The target is a DUF309 domain-containing protein from Cyanophyceae.

Target sequence: MDTEIPEEFWQGIDQFNQSDFYACHDTLEAIWIEAPVLDKNFYQGILQIAVGLYHLGNHNWRGAVILMGEGLNRLSNYQPDYHGIDVEQLIDETSEFLGQVQQIGTDRVSQIVLIPTSSEGQIFLRPPIIQKVQSSA

Starting nanobody, numbered sequentially along its chain: QVQLQESGGGLVQAGGSLRLSCAASGYTFSNAYMAWYRQAPGKEREFVAAIYGPSITFYADSVKGRFTISRDNAKNTVYLQMNSLKPEDTAVYYCAAARGLSIDFNLYWGQGTQVTVSS

Predicted structure:
Amino acid sequence: MDTEIPEEFWQGIDQFNQSDFYACHDTLEAIWIEAPVLDKNFYQGILQIAVGLYHLGNHNWRGAVILMGEGLNRLSNYQPDYHGIDVEQLIDETSEFLGQVQQIGTDRVSQIVLIPTSSEGQIFLRPPIIQKVQSSA
Amino acid sequence: QVQLQESGGGLVQAGGSLRLSCAASGYTFSNAYMAWYRQAPGKEREFVAAIYGPSITFYADSVKGRFTISRDNAKNTVYLQMNSLKPEDTAVYYCAAARGLSIDFNLYWGQGTQVTVSS
Repeated sequence: MDTEIPEEFWQGIDQFNQSDFYACHDTLEAIWIEAPVLDKNFYQGILQIAVGLYHLGNHNWRGAVILMGEGLNRLSNYQPDYHGIDVEQLIDETSEFLGQVQQIGTDRVSQIVLIPTSSEGQIFLRPPIIQKVQSSA
Repeated sequence: QVQLQESGGGLVQAGGSLRLSCAASGYTFSNAYMAWYRQAPGKEREFVAAIYGPSITFYADSVKGRFTISRDNAKNTVYLQMNSLKPEDTAVYYCAAARGLSIDFNLYWGQGTQVTVSS
């Protein structure tokens, strides 16, 4: 019934929150390969959001919107929280972010930056942040 | 071999409706990313609508409220219901579907179907 998370999972979460999205992908993919069936979509959902953000940072609009959306879909069954992660919050932030990326469109993808800037002509979009839930009991 | 085949395009009066279909073969895209894009003459191909899984949908602002994307996994088909059509909706409409889950993904395209909206 209950599954356990590997210690490396939290390294992947830290990598995500530090915008080290390629490293996050590698860490979570290694976990996903060996994961129990119940957890495969949980790990895959998070790593797909990370890869989508990686693609967006490289101005690959289509890779970003495809992978972030598929990640959202995989996480939908793990609400409101799972394995210490506030999944509902991640879904809400990622959905809002993905909506903004799609509204900006391919024509302006090169203007998107994921780090705050004062440069004229750039559009700052704050990436989702993965938050832990408080363990009670 | 993966193929996407659009149908349902044509000429319609402004204010009218059309329903586009895109049937996939050679791979089952059940609950995968499927989308519609369009390209007017002299313009870049632009996003119209996408569906992820059974019901997560996104729309370009220009079509929100008028167009509806849906899918039938049993038929490996995605649809675009286009209502309240405007002359600016005139374009070749392309179906897209994605295969792959991480850094390596493949995006497949149909050949397109012409939609022409006359005033």

Every structure and binding effect described here is a computer prediction, not a measurement.

Q: What do N31D in the binder's CDR1 and P54L in its CDR2 do together?

A: The pair is expected to help and becomes the reference, the best design so far. Position 31 grazes target Asn73 before and after, while Leu54 loses proline's faint contact with that residue. Farther away, the backbone of binder Ile103 gains a hydrogen bond to target His55. The local contacts do not explain the gain, and neither mutation can be credited alone.

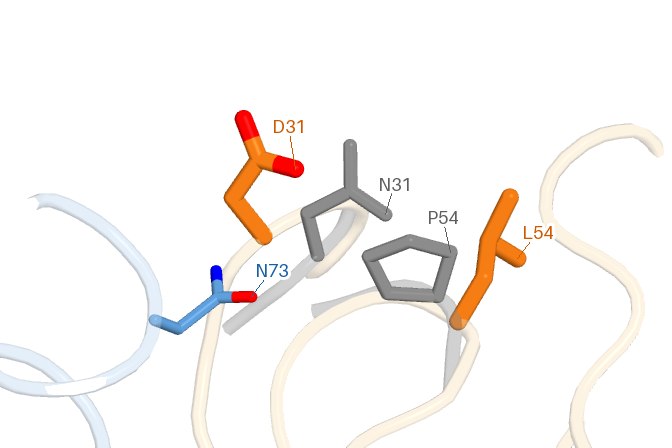
N31D and P54L near target Asn73, with old side chains in gray, new ones in orange and target residues in blue. These views use one predicted model apiece and draw its polar contacts as dashes; the text goes by what most predictions agree on, which may be fewer bonds.

Q: What happens with I103F in CDR3?

A: This is expected to help, and it joins the reference. Isoleucine rests against target Tyr22, His25 and Val51. Phenylalanine keeps those neighbors and also reaches target Tyr54, although the backbone bond to His55 disappears. A broad ring probably fits this aromatic patch better than a branched chain.

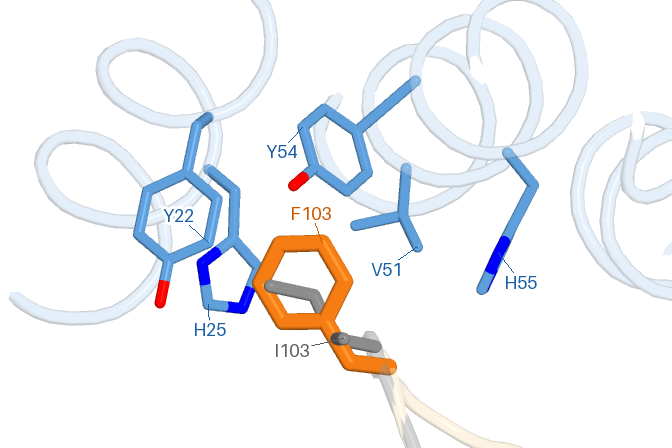
I103F among target Tyr22, His25, Val51, Tyr54 and His55.

Q: How does Y33F, which removes a hydroxyl from CDR1, fare?

A: It is expected to hurt badly. The ring still meets target Ile66, but the hydrogen bond from residue 33's backbone to target Glu70 is lost. The binder's framework also loses contacts with target Trp61, Arg62 and Gln103, while binder Tyr52 gains a hydrogen bond to target Gln102. Such scattered changes suggest that the whole nanobody sits differently.

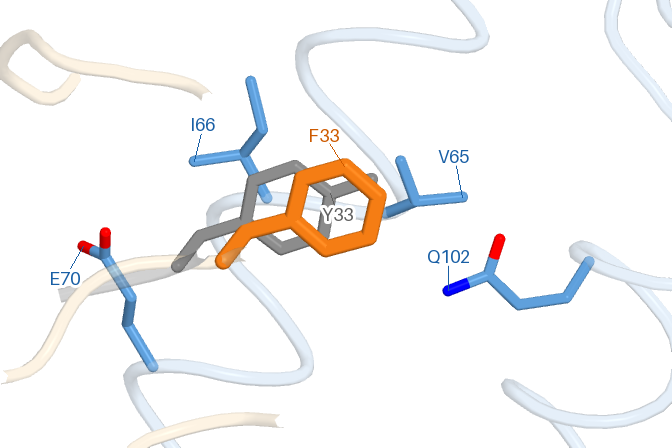
Y33F with target Val65, Ile66, Glu70 and Gln102.

Q: What if F105V puts a smaller side chain in CDR3?

A: Predicted binding is essentially unchanged, so the reference keeps Phe105. The ring lies against target Gly63 and Ile66, whereas valine meets Ile66 and Leu67. This stretch of helix appears to accept either nonpolar shape.

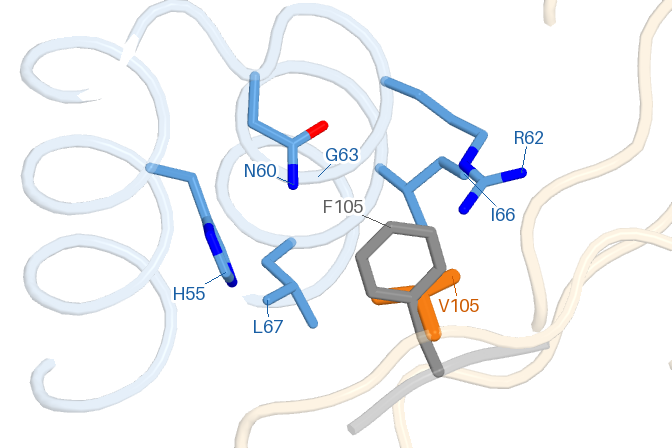
F105V beside target Gly63, Ile66 and Leu67.

Q: And F105H at the same position?

A: Histidine is expected to hurt. It loses target Gly63 and only brushes Ile66, and binder Trp109 comes away from target Arg62. Since the smaller valine is tolerated, polarity is a likelier cause than size: histidine's nitrogens favor hydrogen-bond partners that a greasy surface cannot supply.

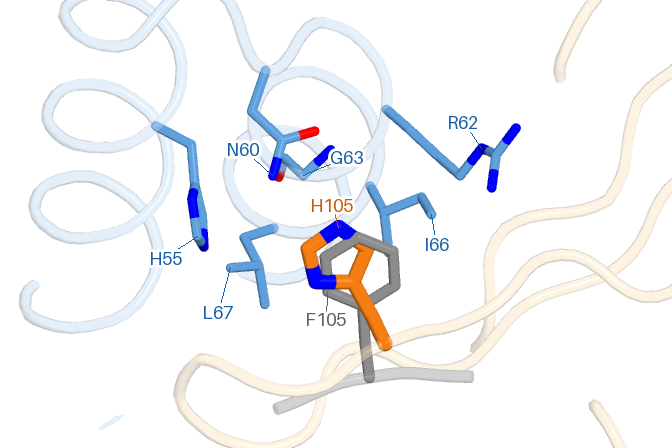
F105H beside target Arg62, Gly63 and Ile66.

Q: What comes of combining Y52Q in CDR2 with L101Y in CDR3?

A: Together they are expected to hurt severely, and the complex can no longer be modelled reliably. In the reference, binder Tyr52 hydrogen-bonds to the backbone of target Val65 and lies against Ile66, Gly69, Glu70 and Leu98. Binder Leu101 only skims the target. Losing the tyrosine is the more plausible cause, but this trial cannot separate the mutations.

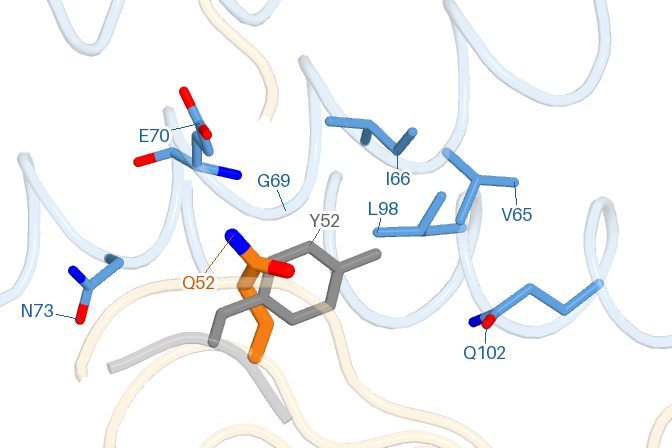
Y52Q with target Val65, Ile66, Gly69, Glu70 and Leu98.

Q: How about Y33G in CDR1 with S102R in CDR3?

A: This combination is expected to hurt. Binder Arg102 trades serine's hydrogen bond to target His25 for a salt bridge with Glu29. Meanwhile, binder Gly33 loses tyrosine's contacts with target Ile66 and Glu70, binder Tyr52 slips off those same residues, and binder Phe47 leaves target Trp61. The new charge pair may be too little to offset the lost packing.

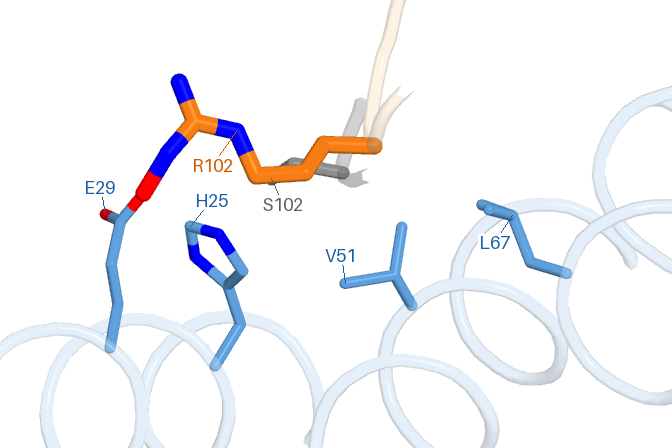
S102R with target His25, Glu29, Val51 and Leu67.

Q: What is the effect of Y52W in CDR2 plus S102G in CDR3?

A: These mutations are expected to hurt. Tryptophan covers much of tyrosine's patch, but its hydrogen bond goes to the backbone of target Ile66 instead of Val65. Glycine gives up serine's bond to target His25, and binder Tyr33 loses its backbone bond to target Glu70. The bulkier ring, the more flexible loop or both could be responsible.

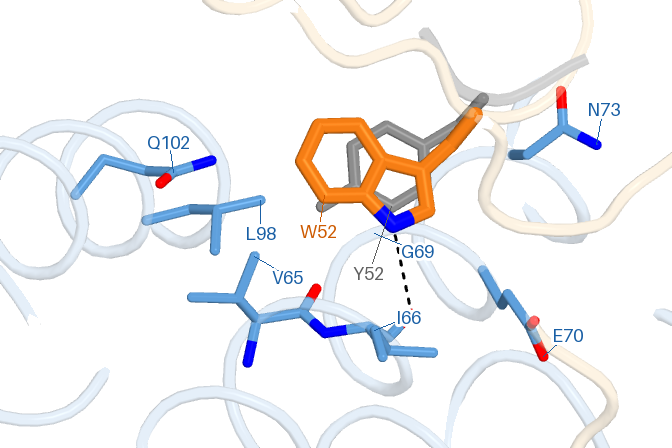
Y52W with target Val65, Ile66, Gly69 and Glu70.

Q: What happens when Y33F is paired with F103L in CDR3?

A: The pair is expected to hurt greatly, leaving no dependable binding geometry. Leucine removes the binder ring that lies against target Tyr22, His25, Val51 and Tyr54. However, Y33F carries a large penalty by itself, so the trial says little about leucine.

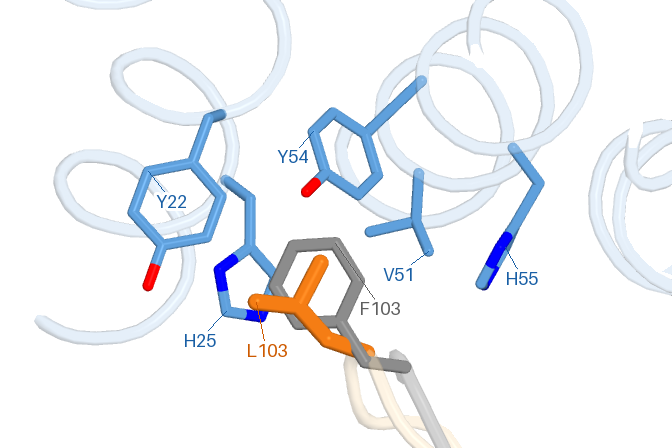
F103L among target Tyr22, His25, Val51 and Tyr54.

Q: What does Y52L do on its own?

A: It is expected to hurt badly, and the nanobody's placement becomes uncertain. Leucine is hydrophobic, but its side chain cannot hydrogen-bond to the backbone of target Val65 or lay a flat face over Gly69. This trial isolates the importance of binder Tyr52, which probably comes from its ring, its hydroxyl or both.

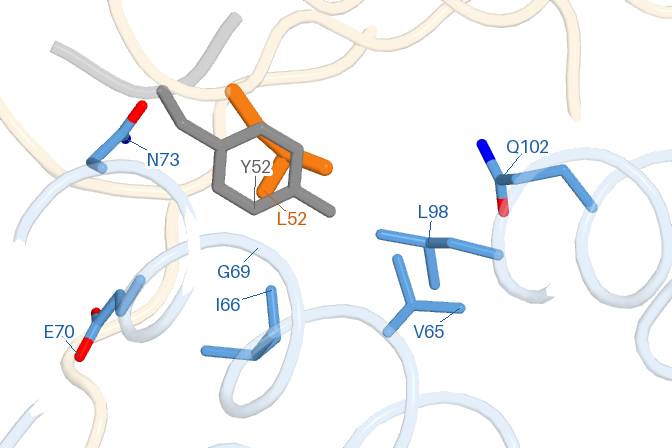
Y52L with target Val65, Ile66, Gly69, Glu70 and Leu98.

Q: How does the polar mutation I56N in CDR2 turn out?

A: Asparagine is expected to hurt. Isoleucine nestles against target Leu72 and Asn73, while its replacement hydrogen-bonds to Asn73 and loses Leu72. Binder Tyr52 also picks up a contact with target Asn73. A new hydrogen bond often just replaces one with water, so it may not repay the lost nonpolar contact.

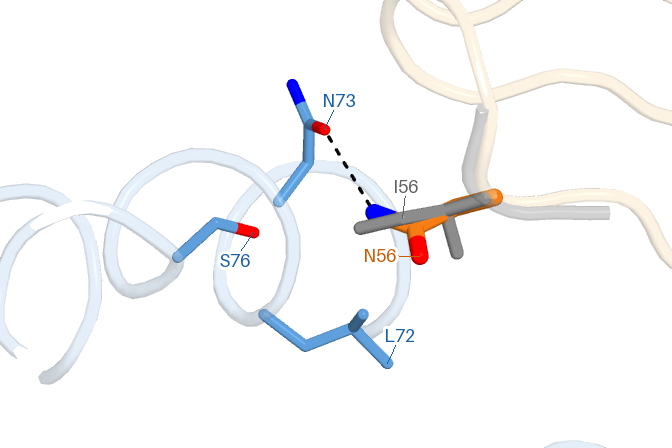
I56N near target Leu72, Asn73 and Ser76.

Q: What if G53L adds a side chain to CDR2?

A: The addition is expected to hurt severely, and no trustworthy model of the complex emerges. Binder Gly53 makes only glancing contact with target Asn73. There may be no room for leucine, or the loop may need a backbone shape that glycine adopts most easily.

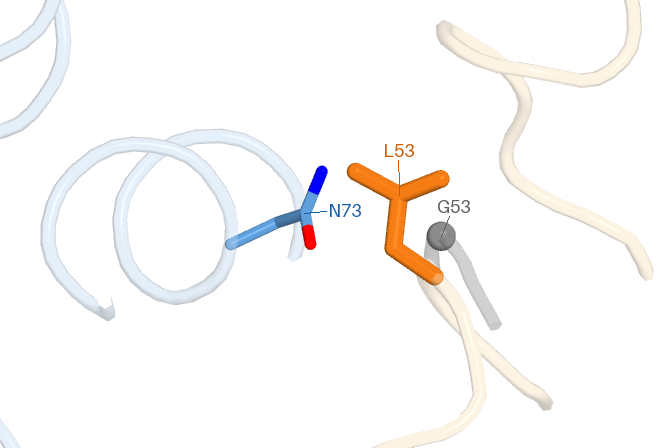
G53L next to target Asn73.

Q: What follows from L107H in CDR3?

A: This is expected to hurt a great deal. Leucine leans on target Arg62, and histidine keeps that contact while adding target Ile66. The contacts do not explain the penalty, a reminder that touching more of the target need not improve a design.

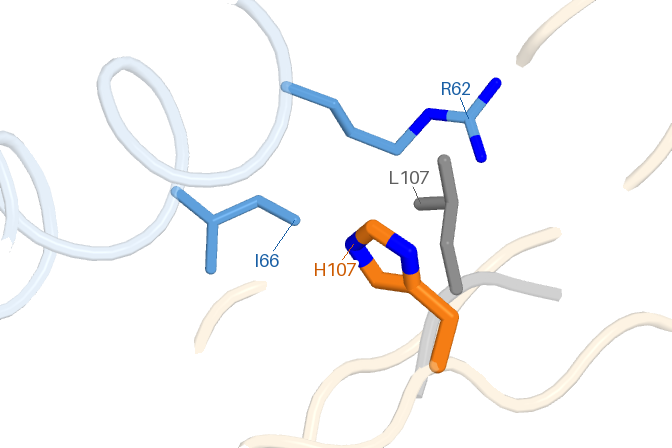
L107H with target Arg62 and Ile66.

Q: How does the design respond to F58Y, which adds a hydroxyl in CDR2?

A: Tyrosine is expected to hurt badly, and the binder has no reliable predicted position. The original phenylalanine sits against target Leu98, Gly99 and Gln102. An extra hydroxyl might crowd that helix or be buried without a partner.

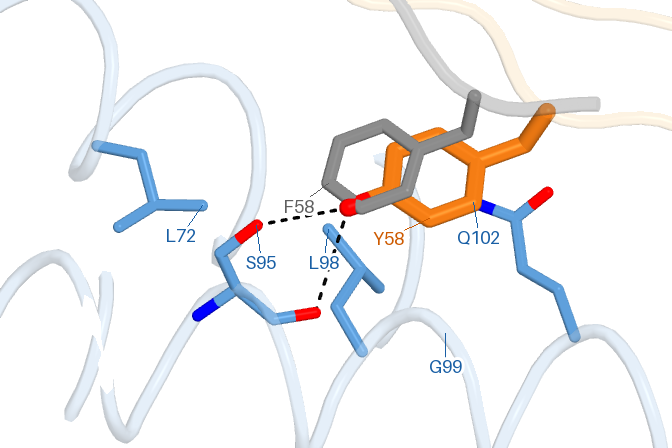
F58Y beside target Leu98, Gly99 and Gln102.

Q: What about exchanging rings with Y33W in CDR1 and Y52H in CDR2?

A: The exchange is expected to hurt greatly, and the resulting model is too uncertain to show new contacts. In the reference, these tyrosines engage the target helix around Val65, Ile66 and Glu70. Aromatic character alone seems insufficient, though each mutation's share is unknown.

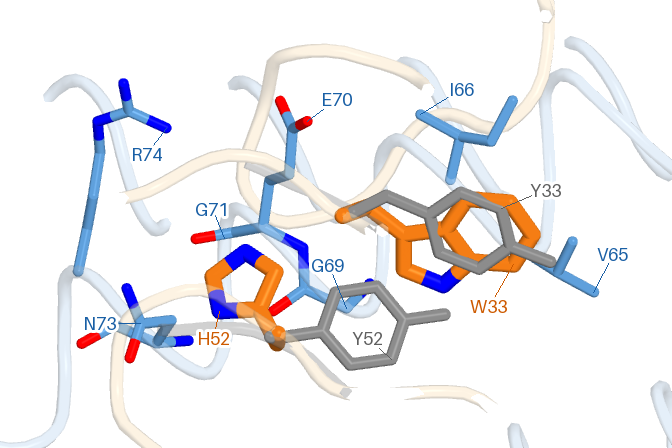
Y33W and Y52H laid onto the earlier design's pose, with target Val65, Ile66, Gly69 and Glu70.

Q: What does a polar side chain do in the CDR2 mutation G53Q?

A: Like leucine, glutamine is expected to hurt severely, with no convincing bound arrangement. Both polar and nonpolar replacements fare poorly where glycine merely grazes target Asn73. That points to space or loop shape as the likely constraint.

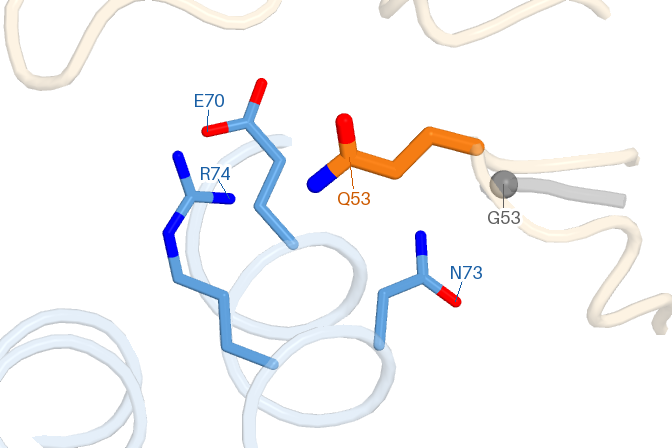
G53Q near target Glu70, Asn73 and Arg74.

Q: What happens when F58I replaces a CDR2 ring with a branched chain?

A: Isoleucine is expected to help greatly, and this design becomes the reference. It keeps the contact with target Leu98 but gives up Gly99 and Gln102. Binder Tyr33 leaves target Ile66 and Glu70 to rest against Val65 and hydrogen-bond to Gln102. In the binder's framework, Ala60 gains target Gln103 and Phe47 loses target Trp61. Taken with F58Y, this suggests that a compact nonpolar residue lets the surrounding interface settle more favorably.

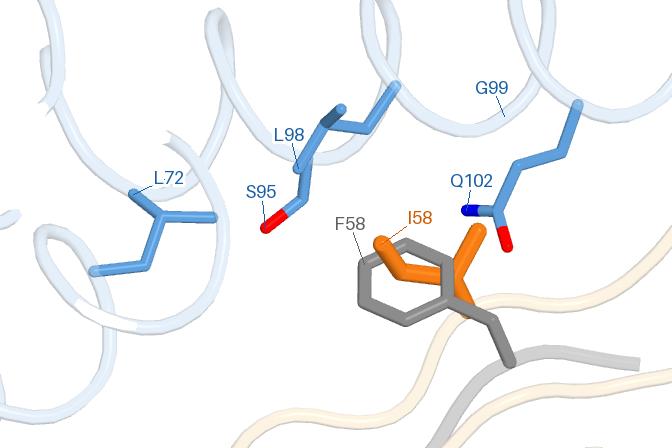
F58I beside target Leu98, Gly99 and Gln102.

The best design overall carries N31D, P54L, F58I and I103F, and it is predicted to bind far better than the starting nanobody.

Final sequence: QVQLQESGGGLVQAGGSLRLSCAASGYTFSDAYMAWYRQAPGKEREFVAAIYGLSITIYADSVKGRFTISRDNAKNTVYLQMNSLKPEDTAVYYCAAARGLSFDFNLYWGQGTQVTVSS

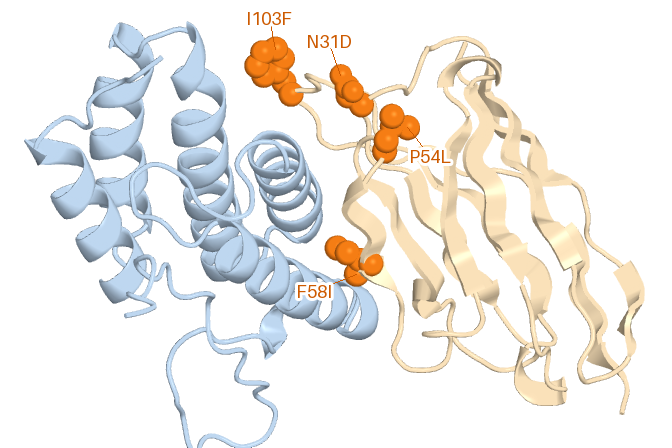
The final complex, with the target in pale blue, the binder in pale orange and side chains that differ from the start as orange spheres.

So what does this target want from a binder? The predictions favor mostly nonpolar coverage of its helical surface from Arg62 to Asn73 and around Leu98 to Gln103, supported by well-placed hydrogen bonds. In the confidently modelled final complex, binder Tyr52 lies over target Val65 and Gly69 and bonds to the Val65 backbone, while binder Tyr33 links target Val65 and Gln102. Every trial that replaces either tyrosine fares worse. The framework takes part too, with binder Phe47, Ala60 and Asp61 meeting target Gln103, and binder Lys64 forming a salt bridge with target Glu96.

Elsewhere in the binder, the predictions favor glycine at 53, isoleucine over asparagine at 56, and a compact hydrophobic side chain at 58, the site of the largest gain. Position 105 does about equally well with phenylalanine or valine against target Ile66. Phenylalanine is preferred at binder position 103 and leucine at 107, although neither shows a steady contact in the final model, so their roles are less certain.

The changes to avoid, according to the predictions, are bulk at binder position 53, tyrosine at 58, and histidine at 105 or 107. They also argue against giving up nonpolar packing on this target for the sake of a new hydrogen bond or salt bridge.